# Fitting an antibody to a mixed surface on an FkbM methyltransferase

This site on an FkbM family methyltransferase from Bacteroidota poses a problem of mixed chemistry. Aromatic side chains on its strands lie near a largely polar loop and helices carrying both acids and bases. A binder has to cover the greasy parts while finding partners for the polar groups it takes away from water.

Target sequence: MKQVIKKDSNCIDVGAHKGEILSQIIRLAPEGTHFAFEPIPALFENLKNNFPQVTLYPYALCNSKGESYFQWVKNAPAYSGLKKRTYAVQMPEIDQIRVETERLDQVIPENTRIDFIKIDVEGAEFEVLKGAERILRDNSPIIIFECGLGASEFYMTDPNEVFTFFQNLNLNIYTLEGFIKKQLPLSKELFLNMYQQNSEYYFVVSP

Starting antibody Fv: VH: QVQLVESGGGLVKPGGSLRLSCAASGFDFSSHFMTWIRQAPGQGLEWVSYITSKRGRGYYADSVKGRFTISRDNAKNSLFLQMNSLRVEDTAVYYCARNKNLGSLDVWGQGTTVTVSS VL: DIQMTQSPSSLSASVGDRVTITCRASQSIYQYVNWYQQKPGKAPKLLIYAASKLQSGVPSRFSGSGSGTDFTLTISSLQPEDFATYYCQQNHGDSKPTFGQGTRLEIK

This is the structural model for those sequences.
Amino acid sequence: MKQVIKKDSNCIDVGAHKGEILSQIIRLAPEGTHFAFEPIPALFENLKNNFPQVTLYPYALCNSKGESYFQWVKNAPAYSGLKKRTYAVQMPEIDQIRVETERLDQVIPENTRIDFIKIDVEGAEFEVLKGAERILRDNSPIIIFECGLGASEFYMTDPNEVFTFFQNLNLNIYTLEGFIKKQLPLSKELFLNMYQQNSEYYFVVSP
Amino acid sequence: QVQLVESGGGLVKPGGSLRLSCAASGFDFSSHFMTWIRQAPGQGLEWVSYITSKRGRGYYADSVKGRFTISRDNAKNSLFLQMNSLRVEDTAVYYCARNKNLGSLDVWGQGTTVTVSS
Amino acid sequence: DIQMTQSPSSLSASVGDRVTITCRASQSIYQYVNWYQQKPGKAPKLLIYAASKLQSGVPSRFSGSGSGTDFTLTISSLQPEDFATYYCQQNHGDSKPTFGQGTRLEIK
């Protein structure tokens, strides 16, 4: 299942939601130190109760520290995020809640090894990544993140900037299937085409 | 079983150079950040430098930046601190330490003494 | 840089006493404080990490608390082997690691 997580891997789950990924992380890496982020209060409290061994924060991660409003989609919480977006449910029930924003580089201790990062924040993934440049540079972790039309476009994400960001860090981008099948990393042209065609939206980053 | 042993300390004149070594055993050295800490006589602990895992990127205290270089040789399980342009205020016991949970220093060597004196 | 200020700088106590040492950070550092014990002529030893988590092999009479800027190391019933110097250390993500100046704990 997660071919890259070892028993002592240190993992970060950004957008932990109900803790499904976090549960797998703990099963695969029981000796690791793990961090999780979930700004929705009800979900955060459940995670706190269910995962006392994990360092949990209620922050919405991005490239800056501050306060913002979070769009809580009560009848489809998985679509909740910092910006309004097109929702798959009819008649969404949306509340605004005030959340603190933070950079991952500030919250994660400087001299802590990080081996794996999962990012699923409904379009803010590149903002999270830009706030994590130190961690990525110092650790070269395996990253799973979403990037594509339908979510990241609401954050004005430029796929060319995404590719260049990882290229400057000497990190490669793969499709999820391509990584599992040990295929070559994506070229810039192929990544941009996939973004434009909306043919893939989960990507894996690896050294 | 996990062990760190420093060596390479000694007496040196101001402006001189020394290279400290730290031999590591009993753990997967290449997968850990490593740290140098120093303690001047009768003084507290001072962070000097740390290096990230694998080939490693070094970070330095302002007091030593440009003069000291941290490095590692993972094949030999060894950590190094090259100290150039030494000053009297660099006189200290230098400790090698392993980084672990949340950047804590869970294993320390016994230290090697550096004396910078004319 | 984040300054760590320990209080008191020295302390005399008797075996069996409850001892509290405090550490204040110049800005919020979440729970990223480590505590070390150092005996004369010896290397430091990790006691507490992440403000409150006990390092393996450390007696349960040691505990830590705090978050943000104010942190406390507590020894619930002082033993003869606990006379030492104690250091806090911050490990915040935007700052280089720094230590407090130390607290020397002496036998009364």
């Amino acid at each position: 299942m997660k071919q890259v997580i070892k028993k002592d891997s240190n993992c970060i789950d950004v957008g932990a939601h109900k803790g499904e990924i976090l549960s797998q992380i703990i099963r695969l890496a029981p000796e690791g130190t793990h961090f999780a982020f979930e700004p929705i209060p009800a979900l955060f409290e459940n995670l706190k109760n269910n995962f006392p061994q994990v360092t949990l924060y209620p922050y919405a991660l991005c490239n800056s520290k501050g306060e913002s409003y979070f769009q809580w989609v009560k009848n489809a919480p998985a679509y909740s995020g910092l910006k309004k977006r097109t929702y798959a449910v009819q008649m969404p029930e949306i509340d605004q809640i005030r959340v603190e924003t933070e950079r991952l580089d500030q919250v994660i201790p400087e001299n802590t090894r990080i081996d794996f990062i999962k990012i699923d924040v409904e379009g803010a993934e590149f903002e999270v990544l830009k706030g994590a440049e130190r961690i990525l540079r110092d650790n070269s972790p395996i990253i799973i993140f979403e990037c594509g039309l339908g979510a990241s476009e609401f954050y004005m994400t430029d796929p060319n900037e995404v590719f260049t960001f990882f290229q400057n860090l000497n990190l490669n981008i793969y499709t999820l299937e391509g990584f599992i099948k040990k295929q070559l990393p994506l070229s810039k042209e192929l990544f941009l085409n996939m973004y434009q065609q909306n043919s893939e939206y989960y990507f894996v980053v690896s050294p | 079983q996990v062990q760190l042993v420093e060596s390479g300390g000694g007496l040196v004149k101001p402006g001189g150079s020394l290279r400290l070594s730290c031999a590591a055993s009993g753990f997967d050295f290449s997968s850990h950040f490593m740290t140098w800490i120093r303690q001047a006589p009768g003084q507290g602990l001072e962070w000097v430098s740390y290096i990230t895992s694998k080939r490693g990127r070094g970070y330095y205290a302002d007091s030593v930046k440009g003069r000291f270089t941290i490095s590692r040789d993972n094949a030999k399980n060894s950590l190094f601190l090259q100290m150039n342009s030494l000053r009297v205020e660099d006189t200290a016991v230098y400790y090698c330490a392993r980084n672990k949970n949340l950047g804590s220093l869970d294993v320390w060597g016994q230290g090697t003494t550096v004396t910078v004196s004319s | 840089d984040i300054q760590m200020t320990q209080s008191p700088s020295s302390l005399s106590a008797s075996v069996g006493d409850r001892v509290t040492i405090t550490c204040r950070a110049s800005q919020s550092i979440y729970q990223y404080v480590n505590w070390y014990q150092q005996k004369p002529g010896k290397a430091p030893k990790l006691l507490i990490y992440a403000a409150s988590k006990l390092q393996s092999g450390v007696p349960s009479r040691f505990s830590g608390s705090g978050s943000g800027t104010d942190f406390t190391l507590t020894i619930s019933s002082l033993q003869p082997e606990d006379f030492a110097t104690y250091y806090c250390q911050q490990n915040h993500g935007d700052s280089k690691p720094t230590f407090g100046q130390g607290t020397r704990l002496e036998i009364k």

All structures and binding effects here are computed, and none has been tested experimentally. Each step is compared with the parent sequence, the best design up to that point. Residues labelled heavy or light are the antibody's, and the rest are the target's. Numbering runs sequentially along each chain.

## Step 1: CDR-H1

True or false: with heavy Ser31→Tyr, the antibody binds less well than the parent sequence.

Prediction: False; it binds about as well, and the parent sequence stays. Both residues hydrogen-bond to Arg113 through their backbone, so the ring appears to add little.

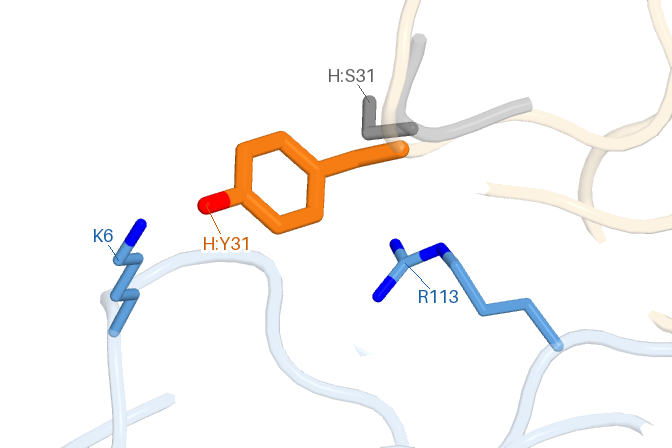
Heavy Ser31→Tyr near Lys6 and Arg113, with the old side chain gray, the new one orange and target residues blue. Only one of the repeated predictions is pictured each time, with dashes for its possible hydrogen bonds; the discussion ignores those that don't recur across predictions.

## Step 2: CDR-H2 and CDR-H3

How would heavy Tyr59→Trp with heavy Gly103→Tyr change the interaction?

Prediction: They would greatly weaken it, leaving no reliable model of the complex. In the parent sequence, heavy Tyr59 rests against Asp138 and hydrogen-bonds to it, while the heavy Gly103 backbone bonds to Thr112. Both replacements add bulk, and either could crowd the interface.

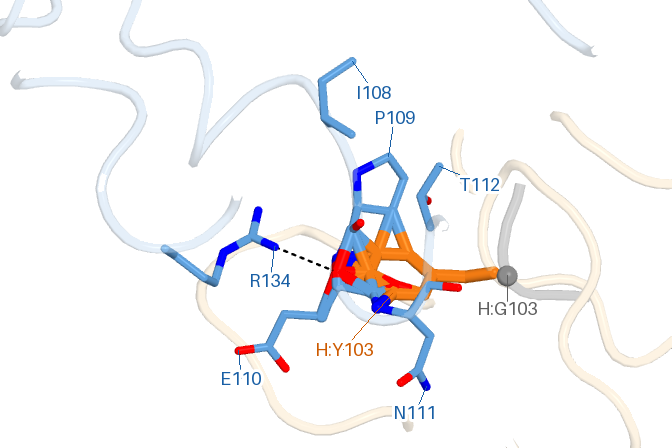
Heavy Gly103→Tyr beside the Ile108–Thr112 stretch and Arg134.

## Step 3: CDR-L3

Does light Ser95→Tyr tend to improve or spoil binding?

Prediction: It tends to improve it, and the variant becomes the parent sequence. Serine only grazes Glu110, whereas tyrosine lies against Glu110 and Arg134 and bonds to Glu110 through its backbone. The ring probably suits the carbon stems of these long, charged side chains.

Nearby, light His92 gains a hydrogen bond to the Gln106 backbone, and light Asp94 trades its Arg103 salt bridge for a backbone bond to Glu110. Hydrogen bonds from heavy Tyr50 to Glu110 and light Gly93 to Arg134 are lost.

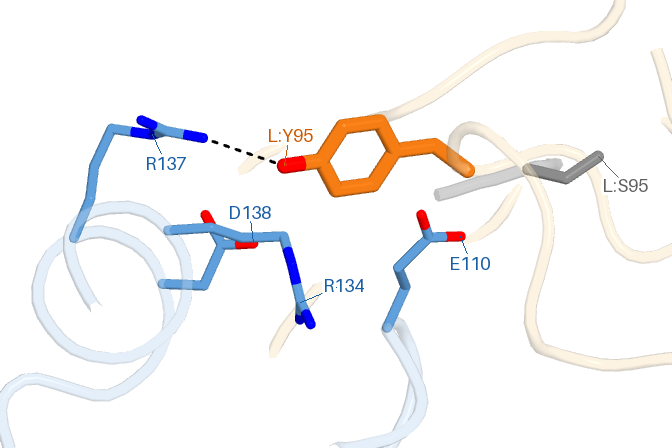
Light Ser95→Tyr near Glu110, Arg134, Arg137 and Asp138, with the earlier antibody overlaid on the variant's pose.

## Step 4: CDR-L1

True or false: light Tyr32→Asp leaves the antibody binding less well.

Prediction: True, by a wide margin, and its placement becomes uncertain. Light Tyr32 covers Pro109 and hydrogen-bonds to Tyr57 and the Val107 backbone. Aspartate is probably too short to do the same, and it brings charge to a largely nonpolar patch.

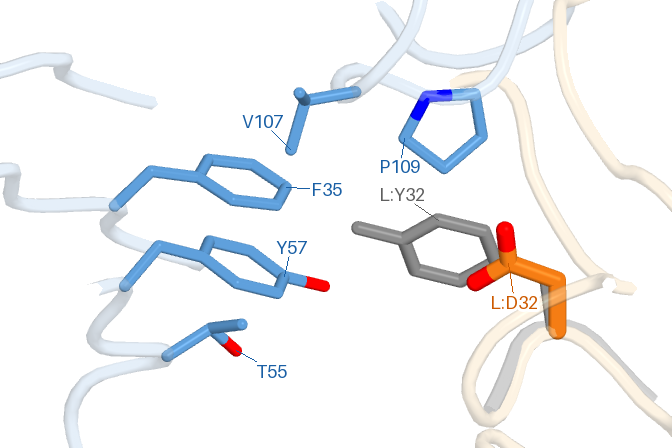
Light Tyr32→Asp, overlaid on the earlier pose, near Phe35, Tyr57, Val107 and Pro109.

## Step 5: CDR-H2 and CDR-L3

What would heavy Arg57→Asp and light Tyr95→Phe do to the interaction?

Prediction: They would weaken it severely, with no convincing bound arrangement. Heavy Arg57 lies against the like-charged Arg137 but also forms a salt bridge with Asp138, which aspartate would be expected to repel. Light Phe95 keeps the ring and loses only a hydroxyl, though its share of the damage is unknown.

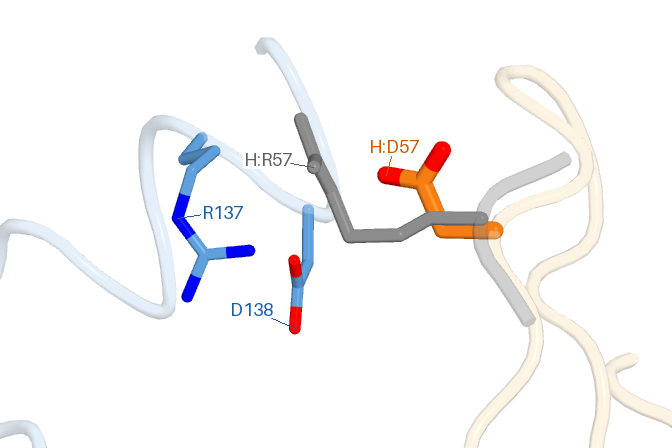
Heavy Arg57→Asp beside Arg137 and Asp138.

## Step 6: CDR-H1 and CDR-H2

Do heavy Ser31→Lys and heavy Arg57→Gln tend to help or hurt binding?

Prediction: They hurt it badly, and no dependable complex emerges. Lysine brings positive charge to a position beside Arg113, while glutamine gives up the charge that pairs with Asp138. Either could be responsible.

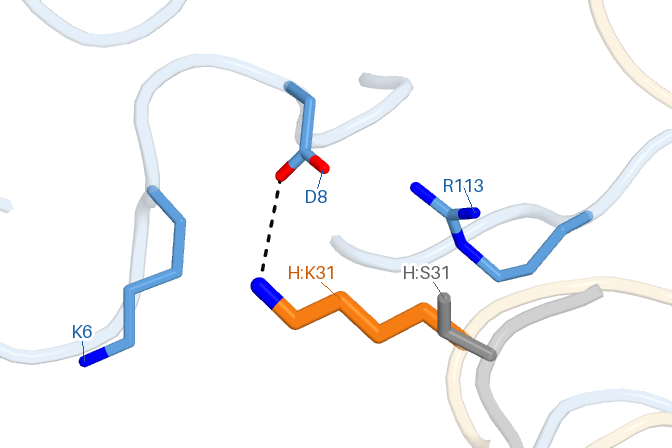
Heavy Ser31→Lys near Lys6, Asp8 and Arg113.

## Step 7: CDR-H1 and CDR-L3

True or false: with heavy Ser31→Pro and light Tyr95→Gln, binding falls below that of the parent sequence.

Prediction: True; it binds less well. Heavy Pro31 keeps the backbone bond to Arg113 and adds packing there, and heavy Arg55 gains a bond to the Leu169 backbone. Light Gln95 holds on to Glu110 but no longer covers Arg134. That loss may matter, though proline could also strain its loop.

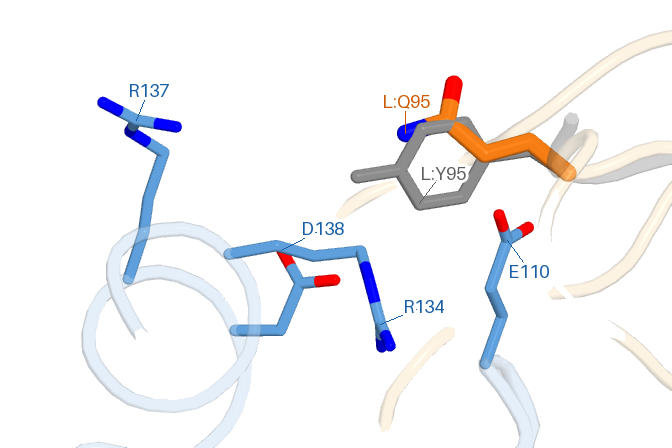
Light Tyr95→Gln near Glu110, Arg134, Arg137 and Asp138.

## Step 8: CDR-L3

How would light His92→Thr affect the interaction?

Prediction: It would weaken it. Histidine rests on Gln106 and bonds to its backbone, while the shorter threonine only skims the surface. Light Tyr95 also loses its packing, and light Asp94 swaps its Glu110 bond for the Arg103 salt bridge, ending up near the like-charged Asp105. Heavy Tyr50 regains its Glu110 bond, but apparently this cannot offset the shift in CDR-L3.

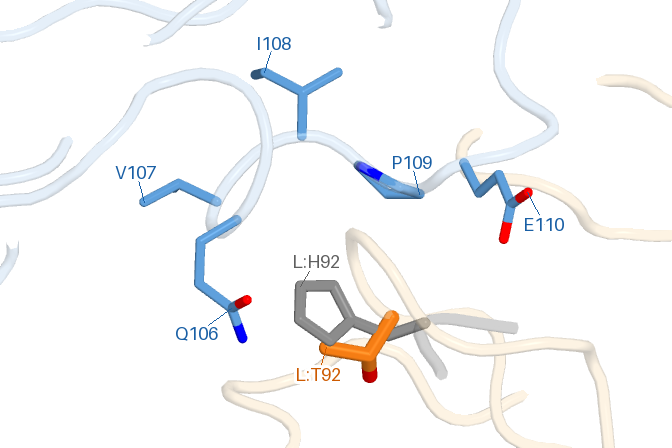
Light His92→Thr beside the Gln106–Glu110 stretch.

## Step 9: CDR-H2 and CDR-H3

Are heavy Tyr59→Phe and heavy Asn101→Phe likely to improve or spoil binding?

Prediction: They spoil it severely, leaving the binding mode unresolved. Heavy Phe59 lacks the hydroxyl that can bond to Asp138. Heavy Asn101 makes only slight contact with Thr33, and a large ring may not fit there. The two effects cannot be separated.

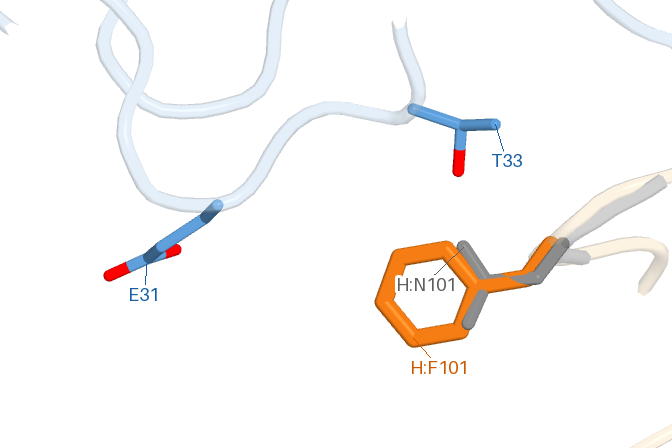
Heavy Asn101→Phe near Glu31 and Thr33.

## Step 10: CDR-H3 and CDR-L3

True or false: heavy Leu102→Ile with light Gly93→Leu makes a poorer binder.

Prediction: True, a far poorer one, with no credible placement on the target. Heavy Leu102 sits on Thr33 and Phe35, where isoleucine's earlier branch may fit differently. The light Gly93 backbone bonds to Glu110, and adding a side chain could disturb that approach.

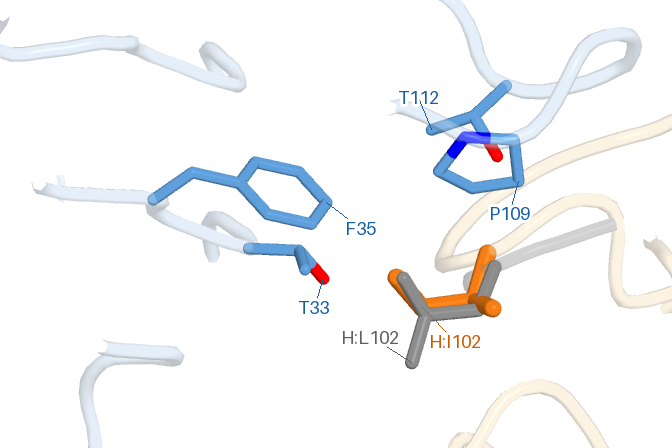
Heavy Leu102→Ile near Thr33, Phe35, Pro109 and Thr112.

## Step 11: CDR-H1 and CDR-H3

How would the interaction respond to heavy Phe33→Met and heavy Gly103→Glu?

Prediction: It would become much weaker, with no trustworthy complex. Heavy Phe33 lays a flat face across Asn111, Thr112 and Arg113, which flexible methionine may not reproduce. Heavy Gly103 just brushes Asn111 and Thr112, but slight contact need not mean room for a charged side chain.

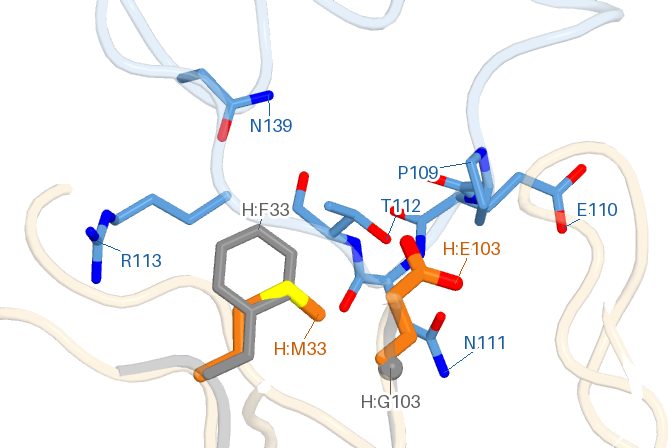
Heavy Phe33→Met and heavy Gly103→Glu, overlaid on the earlier pose, near Pro109–Arg113 and Asn139.

## Step 12: CDR-H3 and CDR-L3

Do heavy Gly103→Gln and light Asn91→Asp tend to favor binding or work against it?

Prediction: They work strongly against it, and the antibody finds no clear position. Both original residues touch the target only lightly, so lost contacts explain little. Light Asp91 puts an acid near Glu110, and heavy Gly103 may again lack room for a side chain.

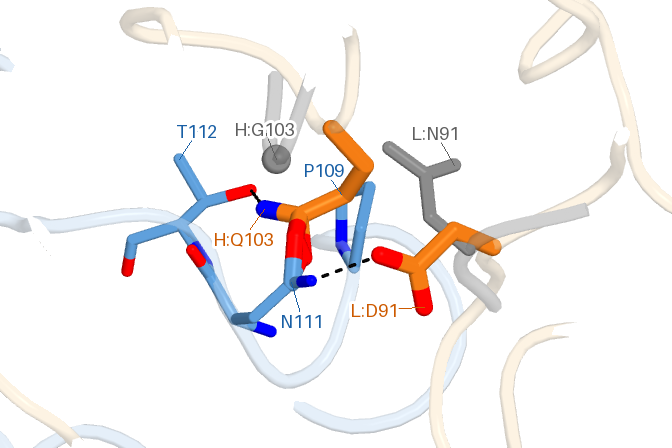
Heavy Gly103→Gln and light Asn91→Asp near Pro109, Asn111 and Thr112.

## Step 13: CDR-H3

True or false: with heavy Leu102→Trp, the antibody no longer matches the parent sequence in binding.

Prediction: True; it falls far short and yields no reliable bound structure. Tryptophan is hydrophobic like leucine, but its fused rings may be too broad for the space over Thr33 and Phe35.

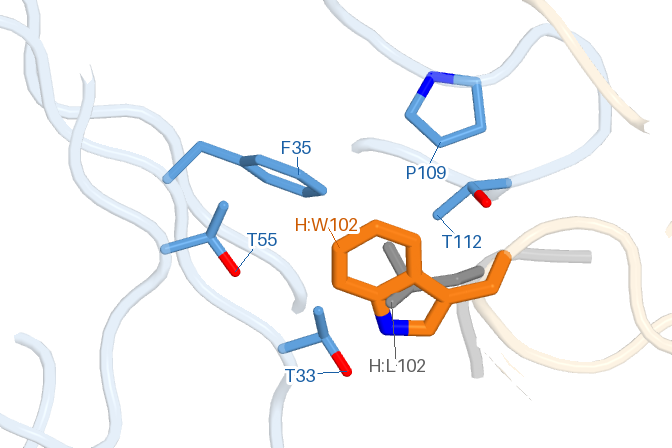
Heavy Leu102→Trp near Thr33, Phe35, Thr55 and Pro109.

## Step 14: CDR-H3 and CDR-L3

How would heavy Leu102→Tyr with light Asp94→Gly change the interaction?

Prediction: They would greatly strengthen it, and both enter the parent sequence. Heavy Tyr102 keeps the contacts with Thr33 and Phe35, extends to Pro109 and hydrogen-bonds to Thr55. A single ring with a polar tip seems to match this patch. Light Gly94 keeps the backbone bond to Glu110 while removing an acid from its vicinity. Either replacement, or both, could supply the gain.

Heavy Tyr50 and the light Asn91 backbone also gain bonds to Glu110, and heavy Arg55 to the Leu169 backbone. Light His92 and light Tyr95 lose their packing.

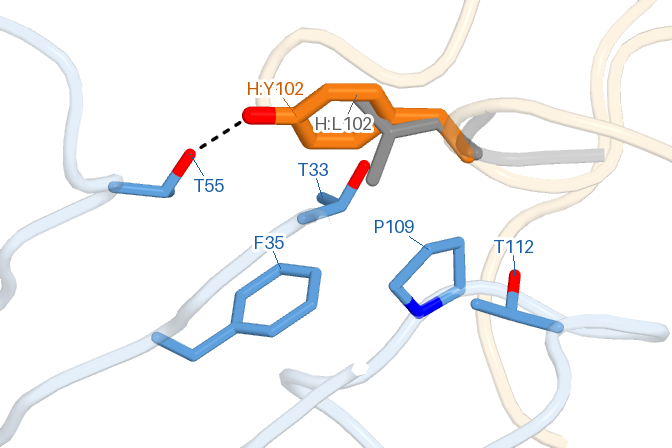
Heavy Leu102→Tyr near Thr33, Phe35, Thr55 and Pro109.

## Step 15: CDR-H1 and CDR-L1

Do heavy Phe33→Asn and light Tyr32→Ile tend to improve or spoil binding?

Prediction: They spoil it by a large margin. Heavy Asn33 bonds to Asn111 but gives up the packing along Asn111–Arg113. Light Ile32 retains Pro109 but loses its contacts with Tyr57 and Val107, and light Asn91 lets go of Asn111. New contacts, including a salt bridge from heavy Lys54 to Asp115, seem a poor exchange for the rings.

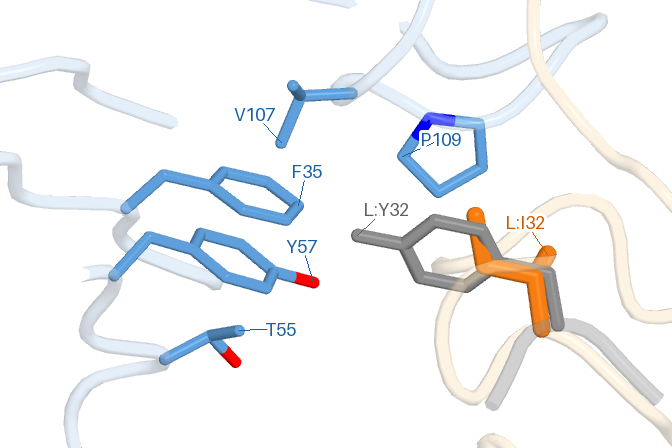
Light Tyr32→Ile near Phe35, Tyr57, Val107 and Pro109.

## Step 16: CDR-H1 and CDR-L1

True or false: with heavy Phe33→Tyr and light Tyr30→Leu, the antibody binds less well than the parent sequence.

Prediction: False; it binds better, and both are carried forward. Heavy Tyr33 preserves the packing along Asn111–Arg113 and adds a hydrogen bond to Asn139. Light Leu30 stays on Tyr57 and Val107 but loses Tyr59 and a bond to Glu102, while heavy Asn101 loses its bond to Thr33. The added hydroxyl is a plausible source of the gain, though it is not tested alone.

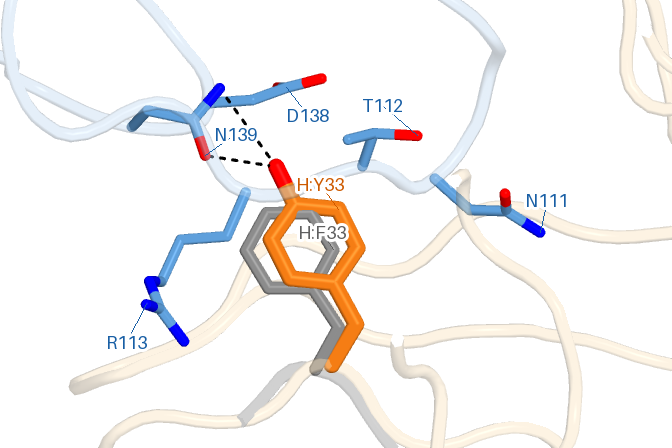
Heavy Phe33→Tyr near Asn111–Arg113, Asp138 and Asn139.

## Step 17: CDR-H2 and CDR-L3

What effect would heavy Arg57→Thr and light Gly94→Asp have on the interaction?

Prediction: They would weaken it. Heavy Thr57 scarcely reaches Asp138, giving up the salt bridge and the packing on Arg137. Light Asp94 pairs with Arg103 and rests on Gln106 but loses the backbone bond to Glu110. Either loss might outweigh the gains, which include a bond from heavy Arg55 to the Arg137 backbone.

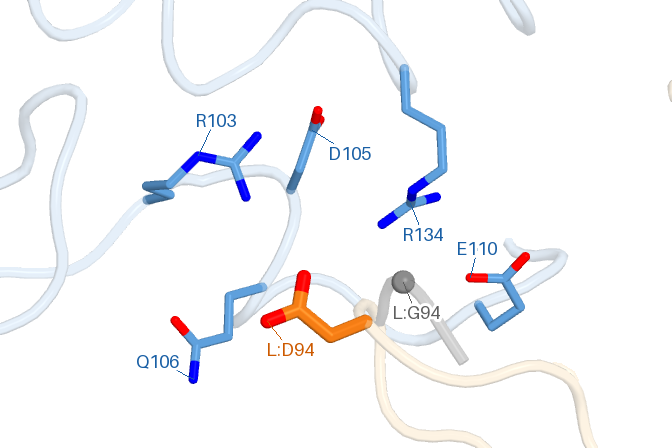
Light Gly94→Asp near Arg103, Asp105, Gln106 and Glu110.

## What this target wants

The best design comes from step 16 and carries heavy Phe33→Tyr, heavy Leu102→Tyr, light Tyr30→Leu, light Asp94→Gly and light Ser95→Tyr. Its interface is modelled with confidence, and it is predicted to bind far better than the starting antibody.

Final sequence: VH: QVQLVESGGGLVKPGGSLRLSCAASGFDFSSHYMTWIRQAPGQGLEWVSYITSKRGRGYYADSVKGRFTISRDNAKNSLFLQMNSLRVEDTAVYYCARNKNYGSLDVWGQGTTVTVSS VL: DIQMTQSPSSLSASVGDRVTITCRASQSILQYVNWYQQKPGKAPKLLIYAASKLQSGVPSRFSGSGSGTDFTLTISSLQPEDFATYYCQQNHGGYKPTFGQGTRLEIK

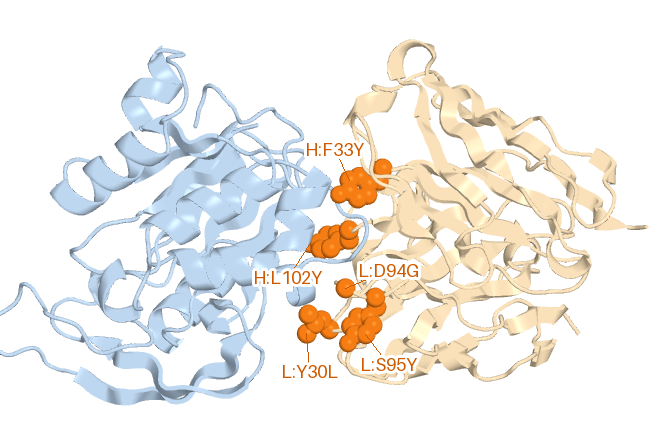
The final complex, with the target pale blue, the antibody pale orange and the changed side chains as orange spheres.

The predictions favor tyrosines that pack and hydrogen-bond at once: heavy Tyr102 on the Thr33–Phe35 patch, heavy Tyr33 along Asn111–Arg113, light Tyr32 over Val107 and Pro109, heavy Tyr50 at Glu110 and heavy Tyr59 at Asp138. They also favor heavy Arg57 opposite Asp138, and a CDR-L3 that holds Gln106–Asn111 through light Asn91, light His92 and the backbone of light Gly94. Light Tyr95 helps when introduced, although its packing does not persist. A nonpolar side chain suffices at light Leu30, and heavy Ser31 accepts tyrosine without benefit.

The changes to avoid most clearly are aspartate at light position 32, threonine at light 92 and tryptophan at heavy 102, each predicted to weaken binding on its own. Paired replacements suggest, less firmly, that it is best to avoid adding a side chain at heavy Gly103 or light Gly93, removing the ring at heavy 33, or giving up the positive charge at heavy 57.